The starting design is a 73-residue minibinder that lays two helices and part of a strand against its target, an FMN-dependent NADPH-azoreductase from Pseudomonadota. The structures and binding outcomes described here all come from computational prediction, and none has been measured.

Target sequence: MKILALSGSLRECSYNTAALKALGELSPDDVIVEIGEIKALPLFNPDLDEAQIPALQRLKAQLTQASGLIIASPEYAHGISGPMKNALDWLVSGVEFPYKPIMLINTSPRASHGLAALREVLTTMSGVIIDSAFVSIPLLSSELDKEGILENPELSGMLKAGLEAFFCQIKRSGESAL

Starting binder sequence: SSYEARFNGVFTKEELERIFPNVNMKFKEKGGKVLYAEADNKEEYHKEYKKFLLEEAKKDPKKYRKKMHSLLQ

Modelled complex:
């Protein structure tokens, strides 16, 4: 099973990216979690020819192969991060996104305006948010990286429980007609 | 089970009735366009909408891209 993971932060030391990398390590051996690259996407412009955007073609190919999507996006200016919203703008017109199972991760337990906005966009794009798989972990100001998360039984336990709920729902959706 | 859909003024009621021939929907309109709809059958809603999306993407990919982006404004 392949899972695509997207971080809305371009920073090397992002808590969102660290959480996604930790999820990859916590996944079963038969599950491959790939972190999708959104940095190379141009600013969305519907006049551009998508076939001439290699970063978008790679992302769409990863999404096609994925049985599910994991999104960790930081809250900036009380909204969806710029890089994440730009990626979603590119994906909304594709046939790869609708009805994809989605797990959300929040690494900042602050006011939830950005998370609510993200849920609205994903639902409007016909993504299937798996609420039982939602994880909110308090990484802000922790200075934790991937290894620090994995070594923390409480944080790694929360992430693993979210993954188990996610995989359970992916299997149920594969057994039931949508 | 029921499903609430957000269309953000991209479609008219008549267009949505053509997209969803087998779903009973209550529409919330503004200026001749539909903002929200409540569908009475979630499974049939998703089946018919998925069919529509695939057909439109084949018909005119550039027009389809612009239309779908309008959902996100």
């Amino acid at each position: 099973m392949k899972i695509l993971a997207l971080s809305g932060s371009l920073r090397e030391c992002s808590y969102n990216t660290a959480a996604l990398k930790a999820l990859g390590e916590l996944s079963p051996d038969d599950v491959i979690v790939e972190i999708g690259e959104i940095k190379a996407l141009p600013l969305f412009n519907p006049d551009l020819d998508e076939a001439q955007i290699p970063a978008l073609q790679r992302l769409k190919a990863q999404l096609t192969q994925a049985s599910g999507l994991i999104i960790a996006s930081p809250e900036y200016a009380h909204g969806i991060s710029g890089p994440m919203k730009n990626a979603l703008d590119w994906l909304v017109s594709g046939v790869e996104f609708p009805y994809k199972p989605i797990m959300l991760i929040n690494t900042s337990p602050r006011a939830s305006h950005g998370l609510a906005a993200l849920r609205e966009v994903l639902t409007t794009m016909s993504g299937v948010i798996i609420d039982s798989a939602f994880v909110s972990i308090p990484l802000l100001s922790s200075e934790l990286d991937k290894e620090g998360i994995l070594e923390n039984p409480e944080l790694s336990g929360m992430l693993k429980a979210g993954l188990e709920a996610f995989f359970c729902q992916i299997k149920r959706s594969g057994e039931s007609a949508l | 089970s029921s499903y609430e859909a957000r269309f953000n003024g991209v479609f008219t009621k008549e267009e949505l009735e053509r997209i969803f021939p087998n779903v009973n929907m209550k529409f919330k309109e503004k200026g001749g366009k539909v903002l929200y709809a409540e569908a009475d059958n979630k499974e049939e809603y998703h089946k018919e909408y998925k069919k529509f999306l695939l057909e439109e993407a084949k018909k005119d990919p550039k027009k389809y891209r612009k239309k779908m982006h309008s959902l996100l404004q």

The binder's second helix follows a target loop, with H46 and K50 against the target's Y99, L53 against P98 and L54 against V95. On the third helix, Y64 and M68 meet the target's S93, R65 forms a salt bridge with E50, H69 lies against F44 and D89, and L72 sits among mostly nonpolar helical residues. R6, on the first strand, pairs with the target's E120. Each mutant is made from the baseline, meaning the best design so far, and compared with it. Substitutions always refer to the binder.

L54A shortens the second-helix leucine that rests on the target's V95. The result is a predicted loss, and the mutant cannot be placed reliably on the target. Giving up a nonpolar contact may be costly in this particular binder, though there is no trustworthy structure to confirm that.

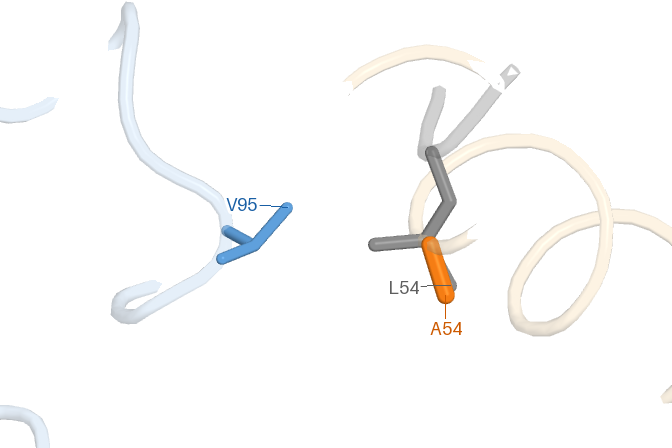
L54A beside the target's V95, with the old side chain in gray, the new one in orange and target residues in blue. Here and below, any dashes link polar atoms that lie close in one sampled model; the description keeps to bonds found in a majority of the models.

L72A makes the same cut in the third helix, where the leucine nestles among the target's V92, V121, T124 and M125. This too gives a predicted loss, with no dependable binding mode. A methyl group probably leaves most of that hydrophobic patch uncovered.

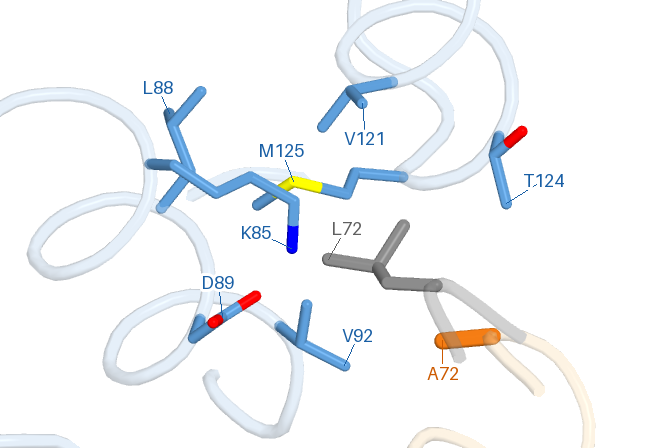
L72A with the surrounding target residues, including V92, V121, T124 and M125.

L53F puts an aromatic ring in place of the leucine touching the target's P98. A large predicted loss follows, and the placement becomes uncertain. Aromatic rings often sit well against proline, but this one may be too bulky or rigid for the space between helix and loop.

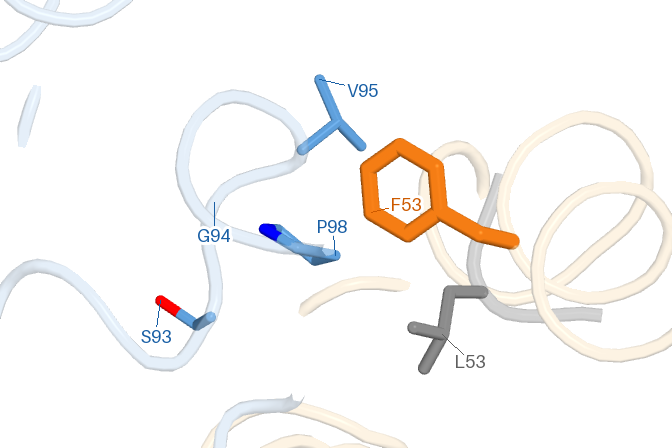
L53F laid onto the baseline's pose, near the target's S93, G94, V95 and P98.

L72V offers the target's V92, V121, T124 and M125 a shorter, branched hydrocarbon in place of leucine. The predicted loss is large, and no convincing complex emerges. Being hydrophobic is apparently not enough here: valine has less reach, and its branching next to the backbone suits a helix less well.

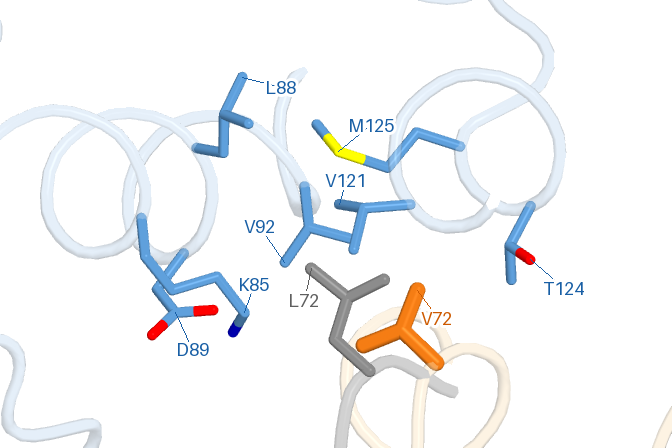
L72V shown with the target's L88, V92, V121, T124 and M125.

L71H changes the neighboring leucine, which only grazes the target's T124. It brings a large predicted loss and leaves the binding mode unresolved. So light a contact does not explain the result; the leucine may help support the binder's own helix packing.

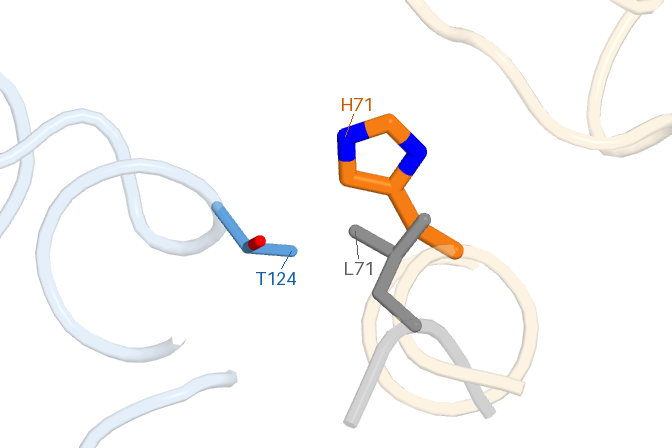
L71H next to the target's T124.

L72D brings a short acidic side chain to the leucine's place among the target's V92, V121, T124 and M125. The mutant shows a large predicted loss and has no reliable position on the target. Burying a carboxylate against nonpolar groups means stripping away its water with little in return, and the target's nearby D89 could repel it.

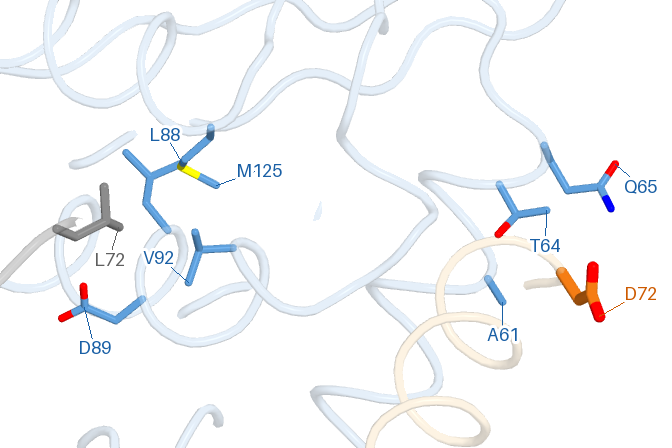
L72D laid onto the baseline's pose, with target residues including L88, D89, V92 and M125.

Y49P replaces a second-helix tyrosine that brushes the target's Y99 and S126. The outcome is a large predicted loss, without a credible docked structure. The likely cause is the backbone, since proline lacks the amide hydrogen a helix needs and could distort the segment facing the target's loop.

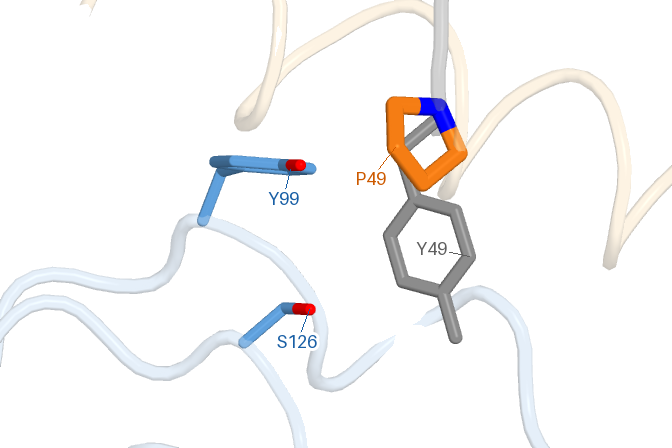
Y49P laid onto the baseline's pose, beside the target's Y99 and S126.

L72K swaps the leucine contacting the target's V92, V121, T124 and M125 for a long, positively charged residue. Again the predicted loss is large and the placement doubtful. Lysine has hydrocarbon to offer along its stem, but its charged tip presumably fits this patch poorly.

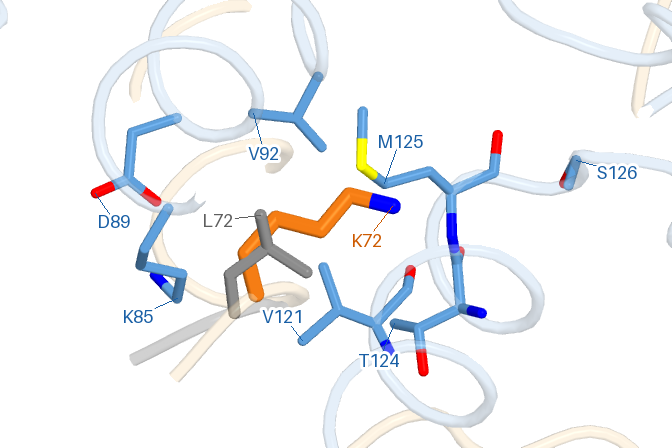
L72K laid onto the baseline's pose, among target residues including D89, V92, V121, T124 and M125.

L72R presents a broad guanidinium group to the same nonpolar target residues that leucine covers. It also ends in a large predicted loss, with no trustworthy arrangement of the two chains. Taken together, the substitutions at 72 suggest that the patch needs both the size of leucine and its lack of charge.

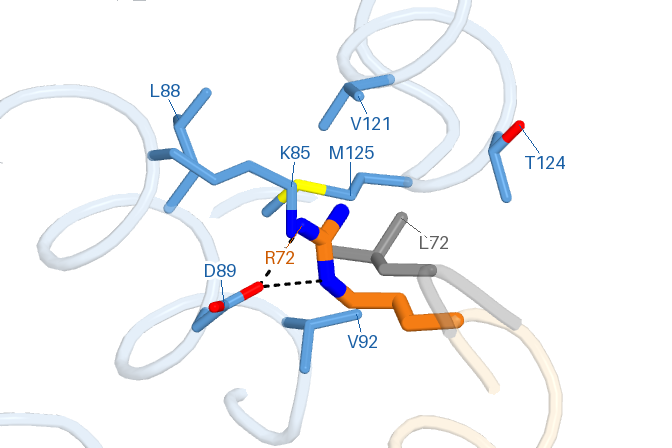
L72R with the target's K85, D89, V92, V121, T124 and M125.

H69M exchanges the third-helix histidine lying against the target's F44 and D89 for a flexible, nonpolar residue. Predicted binding is essentially unchanged, and the baseline stays. The methionine contacts the target's P46 and S93 instead, and the whole binder shifts. Its Y49 and L53 settle against the target's Y99 and its Y64 reaches G94, while R6, L54 and L72 lose their packing with the target's E120, V95 and V121, respectively. The new contacts seem to offset the lost ones.

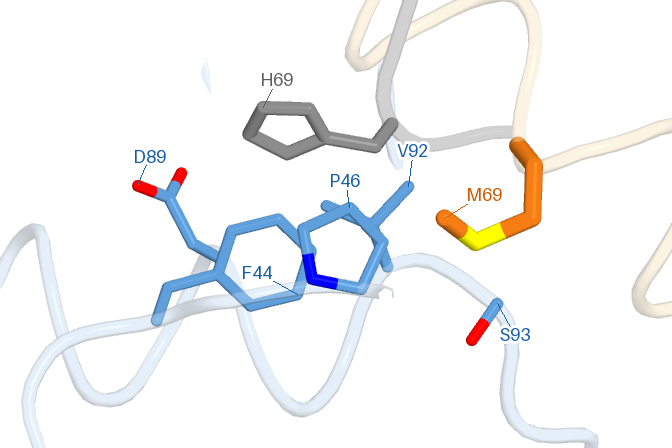
H69M with the target's F44, P46, D89, V92 and S93.

Y3Q alters a first-strand tyrosine that makes only glancing contact with the target's T123. This is a predicted loss, and the binder's position becomes unclear. The interface contacts offer little explanation, although an aromatic residue on a strand may help hold the fold together.

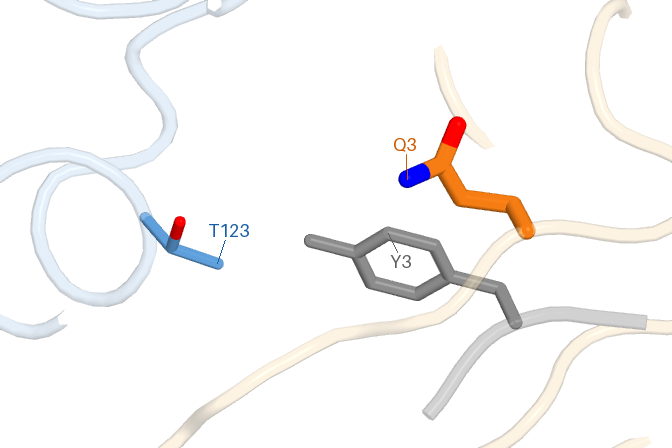
Y3Q near the target's T123.

H46F replaces the second-helix histidine that lies against the target's Y99 and hydrogen-bonds to it, partly through the binder's backbone. Here there is a predicted gain, and the mutant becomes the baseline. The phenylalanine contacts the target's Y99 and S126 without those hydrogen bonds. Elsewhere, the binder's R6 comes against the target's T124, L71 meets V92, and Y64 hydrogen-bonds to the backbone of S93. A nonpolar ring probably suits the surface beside Y99 better than a polar one, and the added contacts suggest that the rest of the binder seats more closely too.

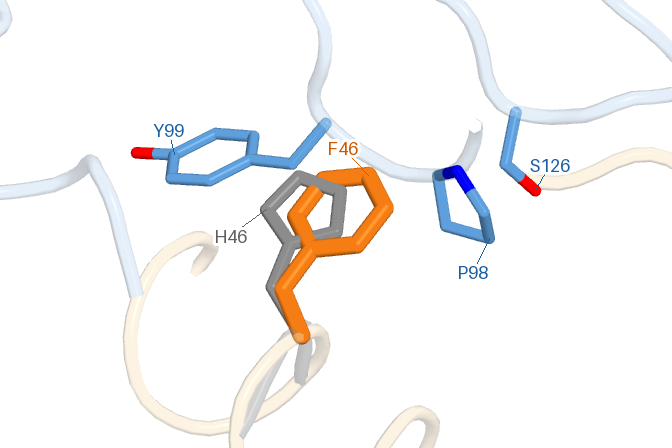
H46F with the target's P98, Y99 and S126, the old binder laid onto the new pose.

N8A, made on the H46F baseline, trims a loop asparagine at the fringe of the target's T124. It makes no real difference to predicted binding and is not kept. The alanine has no consistent contact with the target, while the binder's L71 now rests against T124. The asparagine's side chain appears to contribute little.

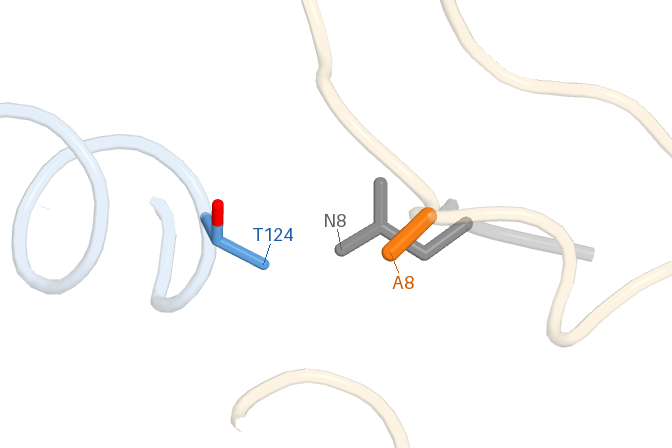
N8A near the target's T124.

L54A is now made with H46F in place, again shortening the leucine that lies against the target's V95. This time it yields a predicted gain, making H46F/L54A the baseline. The alanine only skims V95, and the binder's L71 leaves the target's V92. However, the binder's K50 hydrogen-bonds to the backbone of the target's P98, while K62 and K66 reach the target's D47 and P46. One reading is that the leucine contact matters in the starting design, whereas with F46 holding the helix, a smaller residue lets the binder settle into other contacts. The same substitution can thus have opposite effects in different backgrounds.

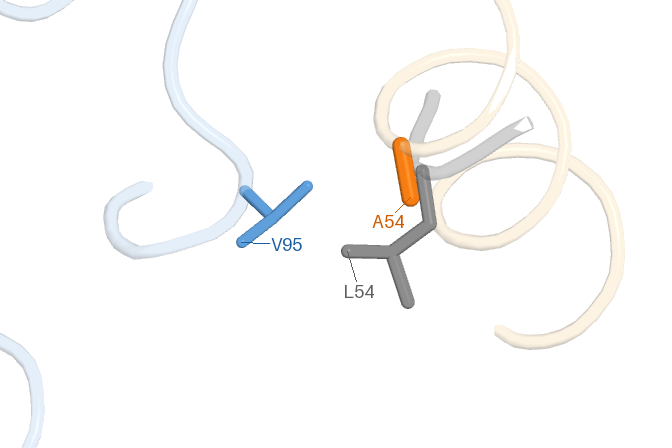
L54A in the H46F background, beside the target's V95.

Y64H puts a smaller ring at the third-helix position where tyrosine lies against the target's S93 and hydrogen-bonds to its backbone. The predicted gain is large, and the substitution is kept. Histidine retains the backbone hydrogen bond without the packing, and the binder's M68 picks up contact with the target's V92. The binder's R6 no longer packs against the target's E120, though their salt bridge remains, and K50 loses its hydrogen bond to the target's P98. A compact polar ring may satisfy the loop backbone with less crowding, but the contacts alone do not account for the size of the effect.

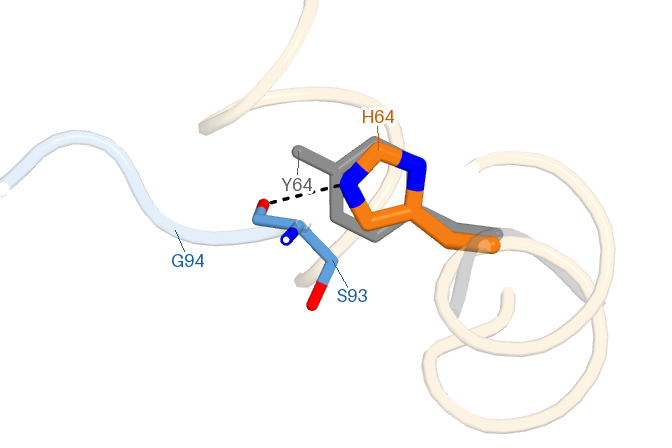
Y64H with the target's S93 and G94.

The best design overall is H46F/L54A/Y64H, which shows a large predicted gain over the start and has a confidently modelled interface.

Final binder sequence: SSYEARFNGVFTKEELERIFPNVNMKFKEKGGKVLYAEADNKEEYFKEYKKFLAEEAKKDPKKHRKKMHSLLQ

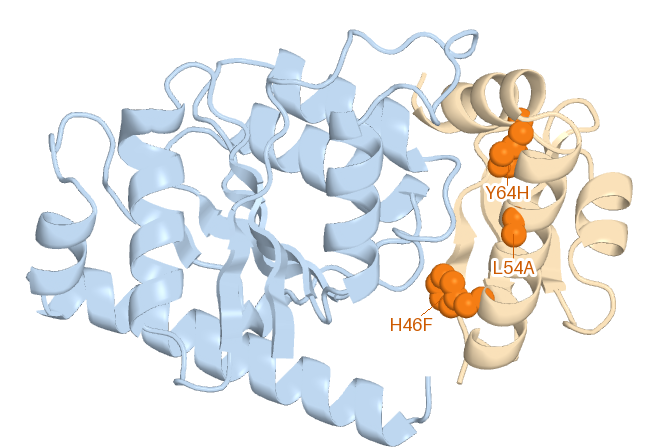
The whole final complex, with the target in pale blue, the binder in pale orange and the side chains that differ from the start as orange spheres.

For this target, the predictions favor a binder that covers both the hydrophobic helical patch and the loop beside it. The target's V92, V121, T124 and M125 are best served by leucine at binder position 72, with M68 alongside on V92 and S93. The target's P98, Y99 and S126 favor a nonpolar aromatic ring at 46, flanked by the binder's Y49 and K50 on P98 and L53 on V95. At 64, the preference is for a compact ring that can hydrogen-bond to the backbone of the target's S93. Alanine at 54 is favored only once F46 is present.

Polar contacts border this core in the final model. The binder's R6 and R65 form salt bridges with the target's E120 and E50, K62 bonds to the backbone of D47, and H69 bonds to D89. The charged residues among these were never substituted, so their individual worth is untested, and methionine did about as well at 69 in the starting design.

The predictions argue against smaller or charged residues at 72, phenylalanine at 53 and proline at 49 in the second helix. They also favor leaving the binder's Y3 and L71 in place, since a residue that scarcely meets the target can still be costly to replace.